# Binder design against an ADP-ribosylglycohydrolase family protein

The target is an ADP-ribosylglycohydrolase family protein from Streptomycetaceae.

Target sequence: MAATLSAYAVANAAHVSQSWAWKARDAGIIHAPYTEEDVIALQVYACVAQLVWPGERRVRSEKHGLELWQSLAVNAAREAMSDPLTSAETVLWVLQDAALLATTAGERAALELDQLRGRTAFRLPLGEWIAQVPQTLAQLPTSRPRKPRPPMTAA

Starting minibinder sequence: MEKLKTEFYKSKDGNYEVRVSLLEDKNGKLFIAPTGKPRYYSKKKGKWVDLPRLFLSVKDEDDLDESVDFMFNFHKELVEKEEKKEKKKK

Backbone model:
């Protein structure tokens, strides 16, 4: 029953180029038929694929795959999509060896003051990304970008 | 991600619980994912209190129990630190 999306819609809603969608598909991060869950998986994938931990070099993947910590982040994002408690307040923290989801302001505050204290982590505003997807999809043009003007005598 | 199994865990003292799924990606890498909010029983409040979800990788299926014990310890530390902050305010 869930509406299926074109690859164009997925990439646009995830705010990335088509090449990111192709990389993610080839890496098995998203798969047709695409849904809103794939939009979020792609958005997180493109984000974490560009992150580098302090003092480390980017590990180049020949197949555009993910490192372990990146896979944890994408997995947590997909789990958040199926969780009825997910809201605009939901935040995903990405650590080198774990991912953490907090769904309320109290959970966020407790993690920041206690378990994340003194640790380097990337904070992804996952709930806001999830909340924006329907609006972004509704605003997409219904046609592809205009082609160059055809010749007058095309026959 | 292929879901290999889902298991319910309760800590030894009975005060912490979580339901987790063991997942496998296309490369054979294993992950554990809480499939609901972890909870602890607060004797002070007389009720179960929700905890944030921790996602971890595991080396193989035999390490699942150890990884869940790590989750329980993570939650115990969070609760203990919050309780210590309440004592300092007094």
């Amino acid at each position: 029953m869930a509406a299926t999306l074109s690859a164009y819609a997925v990439a646009n809603a995830a705010h990335v180029s088509q090449s990111w969608a192709w990389k993610a598909r080839d890496a098995g991060i998203i798969h047709a038929p695409y849904t809103e869950e794939d939009v979020i998986a792609l958005q997180v994938y493109a984000c974490v694929a560009q992150l580098v931990w302090p003092g480390e070099r980017r590990v180049r993947s020949e197949k555009h795959g993910l490192e372990l910590w990146q896979s944890l982040a994408v997995n947590a994002a997909r789990e958040a999509m199926s969780d009825p408690l997910t809201s605009a307040e939901t935040v995903l923290w990405v650590l080198q060896d774990a991912a953490l989801l907090a769904t309320t302001a109290g959970e966020r505050a407790a993690l920041e003051l206690d378990q994340l204290r003194g640790r380097t982590a990337f904070r992804l505003p996952l709930g806001e990304w999830i909340a924006q997807v329907p609006q972004t999809l509704a605003q997409l043009p219904t046609s592809r970008p205009r082609k160059p003007r055809p010749p007058m005598t095309a026959a | 991600m292929e879901k290999l199994k889902t298991e319910f865990y309760k800590s030894k003292d009975g005060n912490y619980e979580v339901r987790v799924s063991l997942l496998e990606d296309k490369n054979g890498k294993l992950f554990i994912a809480p499939t609901g909010k972890p909870r602890y029983y607060s004797k002070k409040k007389g009720k179960w209190v929700d905890l944030p979800r921790l996602f971890l990788s595991v080396k193989d299926e035999d390490d699942l129990d150890e990884s869940v014990d790590f989750m329980f310890n993570f939650h115990k530390e969070l609760v203990e630190k919050e309780e210590k902050k309440e004592k300092k305010k007094k």

Every structure and outcome here is predicted, and none comes from measurement.

## Design 1: A33->K and F74->L

In the starting binder, the current lead, strand residue A33 touches target E79, and helix residue F74 rests on target L100, L111 and Q115. With A33->K and F74->L in place, the binder is predicted to underperform the current lead by a wide margin.

K33 forms a salt bridge with target E79, but L74 only grazes target D114, and the binder shifts. Leucine may be too small to cover the hydrophobic patch, although neither swap is tested alone.

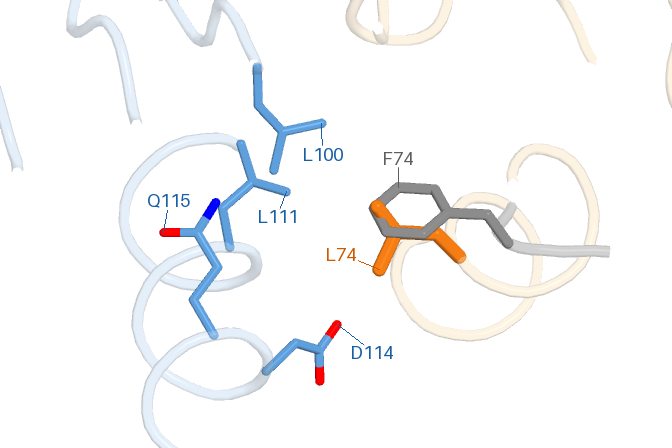
F74->L beside target L100, L111, D114 and Q115, with the old side chain gray, the new one orange and target residues blue. Only one of the repeated predictions is pictured each time, with dashes for its possible hydrogen bonds; a bond that most other predictions lack is treated as absent in the text.

## Design 2: F31->L, A33->G, D50->N and F55->Y

Binder F31 lies against target helix residues L68, S71 and L72, A33 meets target E79, and D50 grazes target E107. Binder F55 contacts target A76, E79, A99 and L101. Against the current lead, these swaps are predicted to leave a poorer binder.

L31 keeps its partners and N50 stays peripheral, but G33 loses target E79 and Y55 loses target L101. Thinner packing may explain the decline.

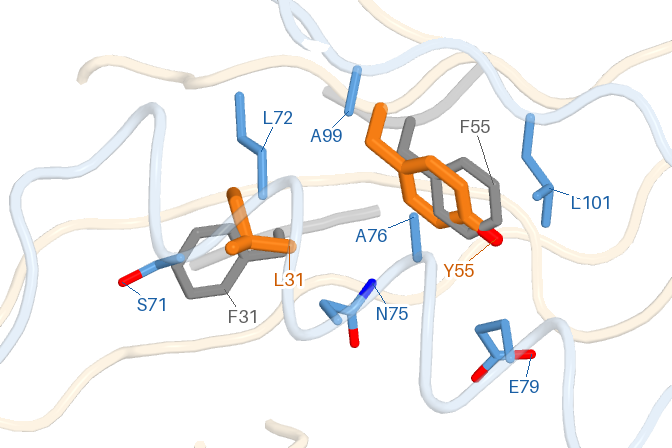
F55->Y and F31->L among target S71, L72, N75, A76, E79, A99 and L101.

## Design 3: F31->M and F55->Y

These swaps replace binder F31, on the target helix around L72, and F55, which spans target A76 and L101. The predicted effect on binding is unfavorable.

M31 retains the helix contacts, while Y55 gains target L72 but loses E79 and L101. Both designs containing tyrosine lose its L101 contact, suggesting that the hydroxyl fits poorly, though M31 may contribute.

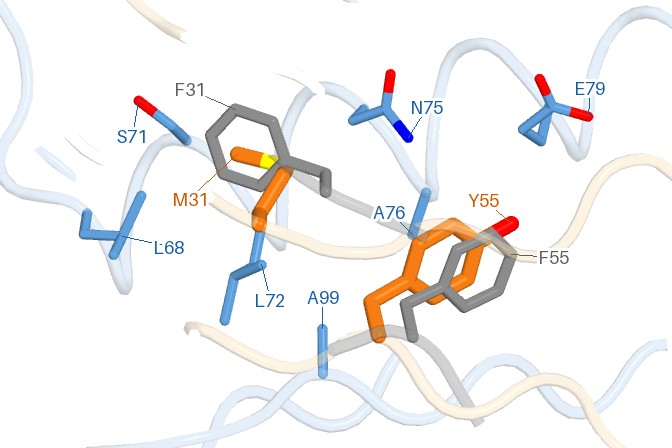
F55->Y and F31->M near target L68, S71, L72, A76, E79 and A99.

## Design 4: K37->E and R53->S

Binder loop residue K37 touches target L85, hydrogen-bonds to T103 and pairs with E107. Binder R53 forms a salt bridge with target D83 and a backbone hydrogen bond with L101. With the current lead as the baseline, the swaps sharply lower predicted affinity.

No reliable binding pose emerges. Removing positive charges and adding a negative one probably suits this acidic surface badly.

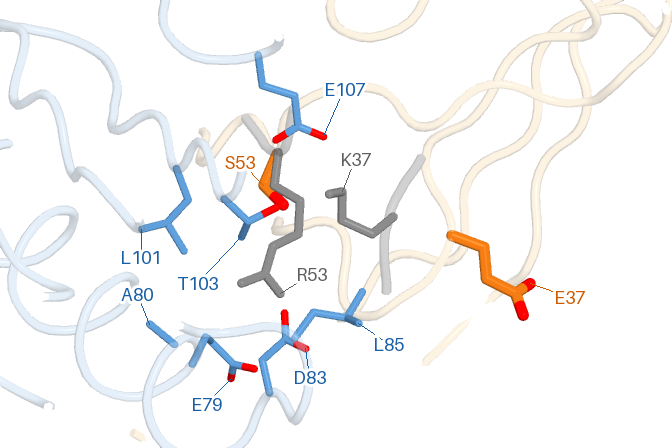
R53->S and K37->E, overlaid on the earlier pose near target E79, D83, L85, L101, T103 and E107.

## Design 5: P52->Q

Binder P52 sits in the loop just before the interface strand, against target E107 and L111. With P52->Q in place, the binder is expected to fall far short of the current lead.

The variant cannot be placed with confidence. Proline plausibly supplies both a compact nonpolar surface and a rigid entry to the strand, which flexible, polar glutamine would lack.

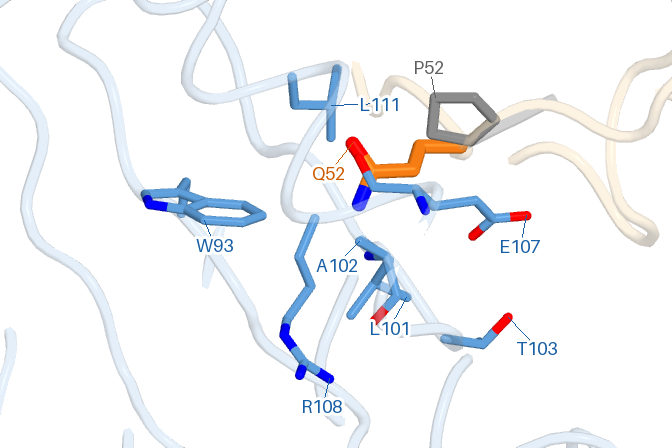
P52->Q, overlaid on the earlier pose near target L101, T103, E107 and L111.

## Design 6: L54->R

Binder strand residue L54 leans on L100 in a target strand. Against the current lead, L54->R is predicted to leave a much poorer binder.

Its binding pose is uncertain. The likely cost is forcing a long, charged side chain into a hydrophobic leucine pairing.

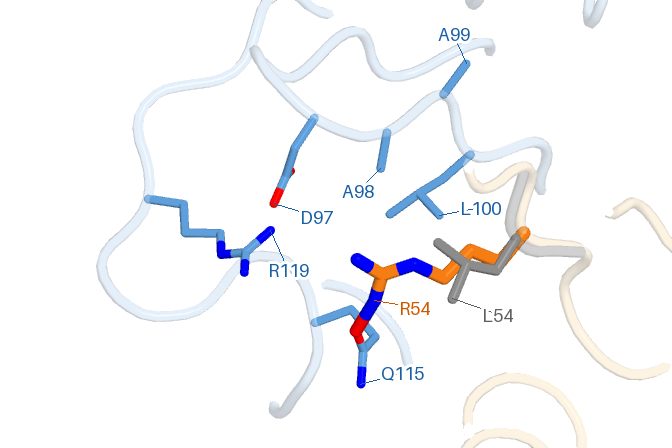
L54->R with target D97, A98, A99, L100, Q115 and R119.

## Design 7: F31->R, L51->M, P52->V and E82->D

Binder F31 covers target L68, S71 and L72, L51 grazes target E107, and P52 meets target E107 and L111. Binder E82 lies near the similarly charged target D114. The computed verdict on these swaps is strongly unfavorable.

There is no dependable pose from which to apportion the loss. Arginine among the target's leucines is one plausible cause, and removal of the proline is another.

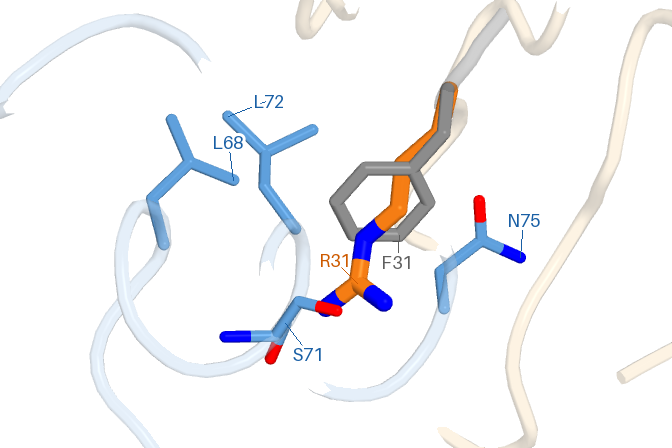
F31->R, overlaid on the earlier pose near target L68, S71, L72 and N75.

## Design 8: S57->L

Binder S57, further along the interface strand, touches target L68. Relative to the current lead, S57->L lowers predicted affinity.

L57 reaches target L68, L72 and D97. However, binder F31 trades target L68 and S71 for N75, and binder A33 loses target E79. The bulkier side chain appears to gain contacts by displacing its neighbor.

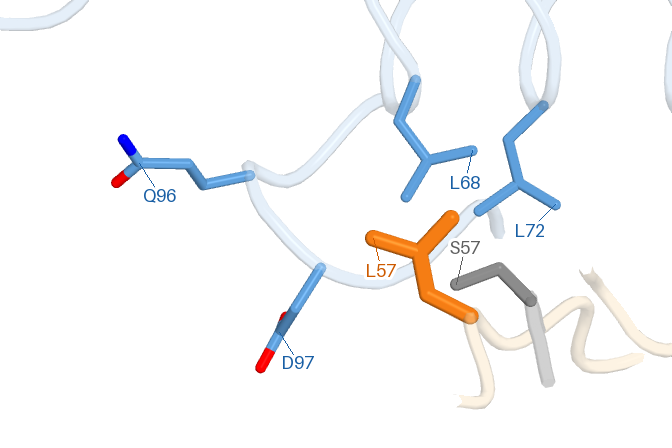
S57->L beside target L68, L72, Q96 and D97.

## Design 9: L51->A and R53->E

Binder L51 only brushes target E107, whereas R53 engages target D83 and L101. With both swaps in place, the binder is predicted to underperform the current lead severely.

No clear pose is found. Since L51 makes little contact, the likelier cause is the charge reversal, which would turn attraction to target D83 into repulsion.

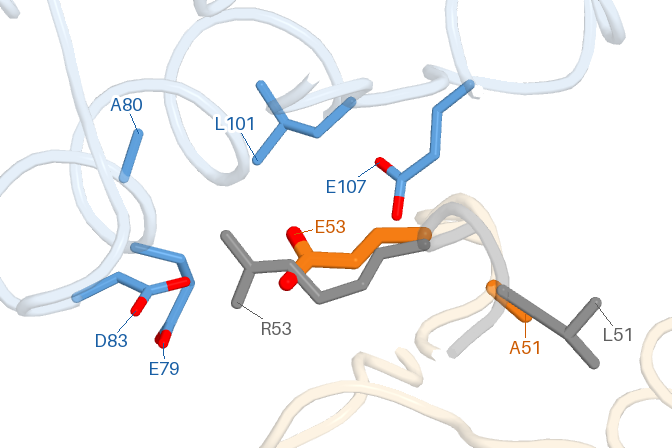
R53->E and L51->A, overlaid on the earlier pose near target E79, D83, L101 and E107.

## Design 10: K37->S and F74->W

Binder K37 contacts target L85, T103 and E107, and F74 covers target L100, L111 and Q115. Against the current lead, K37->S and F74->W are predicted to give a better binder, and both are carried forward.

W74 keeps that packing and adds a hydrogen bond to target Q115, while S37 hydrogen-bonds to target D83. Binder L23 and T35 also reach target N75 and E79, respectively. Tryptophan's broad ring and NH group seem suited to a hydrophobic patch with a polar rim, but either swap could drive the gain.

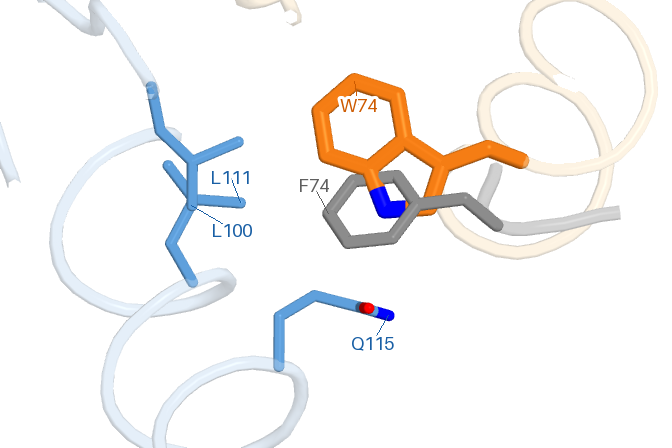
F74->W against target L100, L111 and Q115.

## Design 11: L54->I

L54->I moves the branch point of the binder side chain resting on target L100. Its predicted effect on binding is neutral, and the current lead stands.

I54 still meets target L100. Nearby gains and losses appear to cancel, with binder W74, for example, exchanging target L111 for A98.

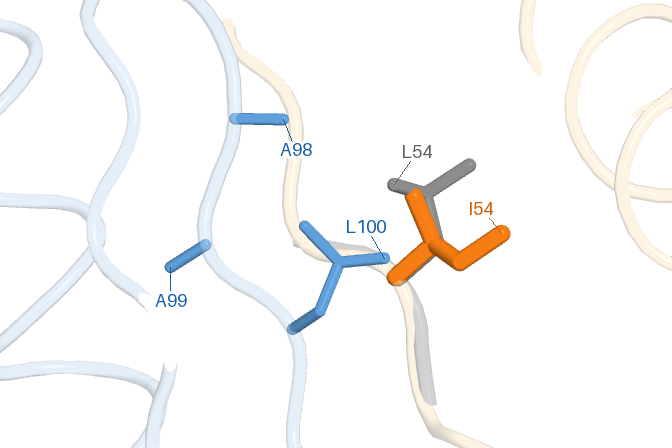
L54->I beside target A98, A99 and L100.

## Design 12: L54->A, F55->E, L56->M and K81->Q

Binder L54 touches target L100, and F55 sits among target N75, A76, E79, A99 and L101. Binder L56 skims target L72, D97 and A98, and K81 meets target D114. With the current lead as the baseline, these swaps greatly reduce expected affinity.

The pose is unresolved. The strand probably loses too much hydrophobic surface, and E55 would bring negative charge close to target E79.

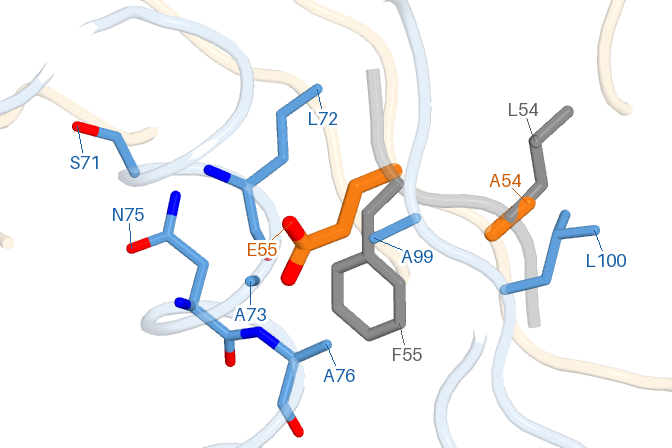
F55->E and L54->A, overlaid on the earlier pose near target L72, N75, A76, A99 and L100.

## Design 13: S57->P

In the current lead, binder S57 makes only glancing contact with target L68 and L72. With S57->P in place, the binder is predicted to outperform that lead, and the swap is kept.

P57 settles against target L68. Binder M1 gains target S71 and N75 and binder K26 gains target A27, though A33 loses target E79. Proline may steady the backbone and add nonpolar contact without leucine's bulk.

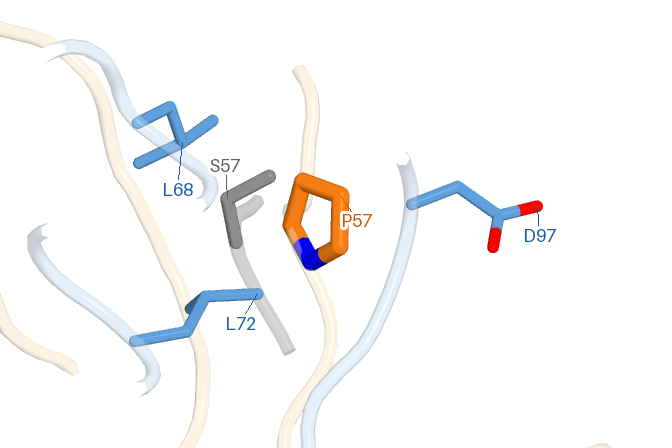
S57->P beside target L68, L72 and D97.

## Design 14: N27->Y, P52->V, L78->E and E82->D

Binder N27 touches target H64 and hydrogen-bonds to the L66 backbone, while P52 meets target E107 and L111. Binder helix residues L78 and E82 rest on target A110. Against the current lead, the swaps are predicted to leave a far weaker binder.

The pose moves. Y27 bonds to the target A27 backbone, V52 meets target L100 and L111, and D82 makes little contact. E78 forms salt bridges with target R117 and R119, which apparently cannot compensate for the disturbed fit.

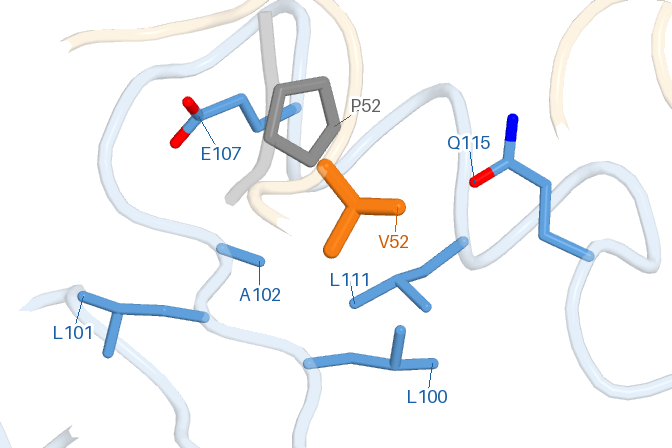
P52->V among target L100, L101, A102, E107, L111 and Q115.

## Design 15: E7->L, D50->N, L54->I and N73->D

Binder D50 touches target L85 and L54 touches target L100, while E7 and N73 have no lasting target contact. The predicted effect of the swaps on binding is favorable, and this design becomes the current lead.

I54 contacts target A98 as well as L100, N50 only brushes the target, and L7 and D73 remain off the interface. Binder W74 now bonds to target Q115 through its backbone. These small changes do not clearly explain the gain, especially as L54->I alone is neutral in design 11.

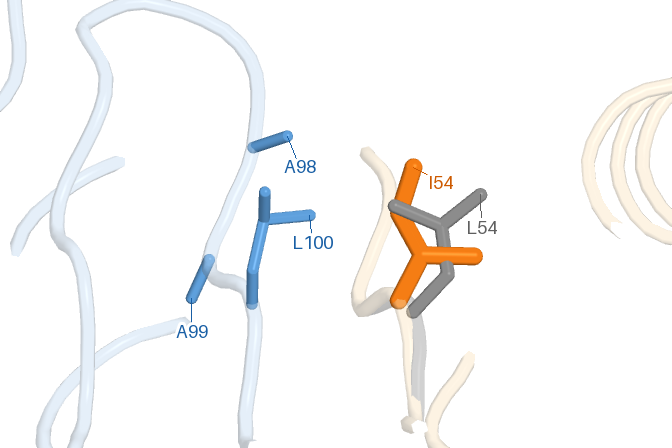
L54->I with target A98, A99 and L100.

## Design 16: M1->I, G36->A, R53->I and L56->I

Binder M1 contacts target S71 and V74, while G36 and L56 touch the target only lightly. Binder R53 forms salt bridges with target E79 and D83 and bonds to the L101 backbone. Compared with the current lead, the swaps steeply lower modelled affinity.

No trustworthy pose results. Losing the arginine's salt bridges is the likely cause, consistent with designs 4 and 9, although R53 never changes alone.

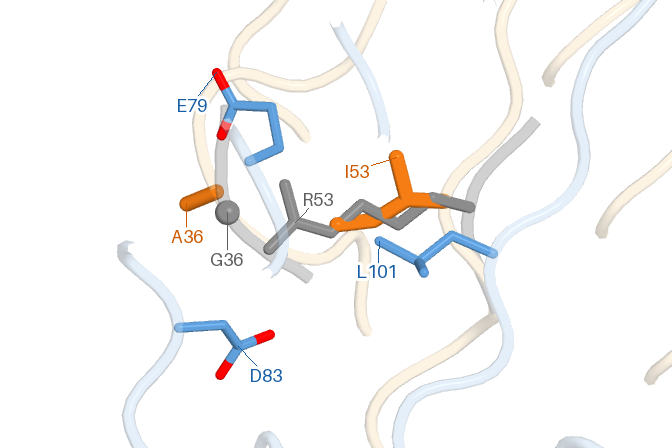
R53->I and G36->A, overlaid on the earlier pose near target E79, D83 and L101.

## Design 17: L51->M, I54->V, F55->W and P57->V

Binder L51 grazes target E107, I54 meets target A98 and L100, and P57 meets target L68 and D97. Binder F55 lies among target L72, A76, E79, A99 and L101. With these swaps in place, the binder is predicted to trail the current lead by far.

W55 adds a hydrogen bond to target N75, and V57 adds a backbone bond with target D97. V54 loses target A98, and binder M1, D25 and K26 also lose interactions. The contacts do not readily account for so large a drop.

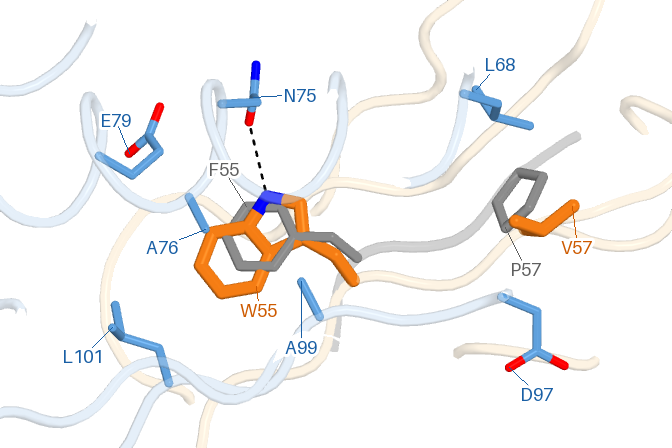
F55->W and P57->V among target L68, N75, A76, E79, D97, A99 and L101.

## Design 18: S37->L, P57->Y, M71->I and W74->Y

Binder S37 skims target D83 and T103, P57 meets target L68 and D97, and M71 has no stable target contact. Binder W74 covers target L100, L111 and Q115. Against the current lead, the swaps are predicted to leave a much poorer binder.

The complex has no reliable pose. Tyrosine may be too bulky at position 57 and cover the leucines less well at 74, but the effects cannot be separated.

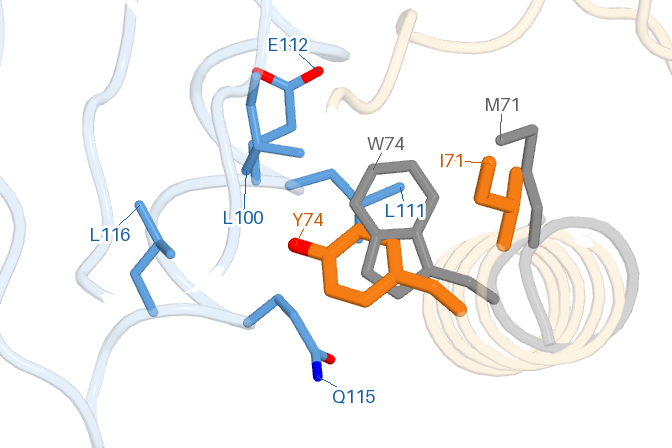
W74->Y and M71->I with target L100, L111, E112, Q115 and L116.

## The final design

Design 15 is the best overall and is predicted to bind far better than the start. It carries E7->L, K37->S, D50->N, L54->I, S57->P, N73->D and F74->W.

Final sequence: MEKLKTLFYKSKDGNYEVRVSLLEDKNGKLFIAPTGSPRYYSKKKGKWVNLPRIFLPVKDEDDLDESVDFMFDWHKELVEKEEKKEKKKK

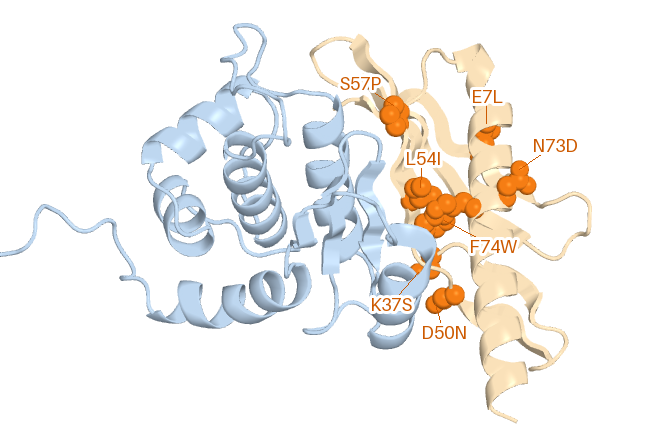
The final complex, with the target pale blue, the binder pale orange and side chains that differ from the start as orange spheres.

## What this target wants from a binder

The predictions favor a binder strand whose backbone pairs with target A99 and L101. Along this stretch they favor proline at 52 against target L111, arginine at 53 facing target E79 and D83, leucine or isoleucine at 54 on target L100, phenylalanine at 55 between the target's helix and strand, and proline at 57 beside target L68.

Aromatic residues flank the strand in the best design, with binder F31 on target L68 and L72, and binder W74 on target L100, L111 and Q115. The tryptophan's apparent benefit comes paired with serine at binder position 37.

Single swaps argue against glutamine at binder position 52, arginine at 54 and leucine at 57. Combined swaps argue, less directly, against removing R53, replacing F31 or F55, and shrinking residue 74 to leucine. Overall, the predictions favor preserving snug hydrophobic packing over adding salt bridges or hydrogen bonds at its expense.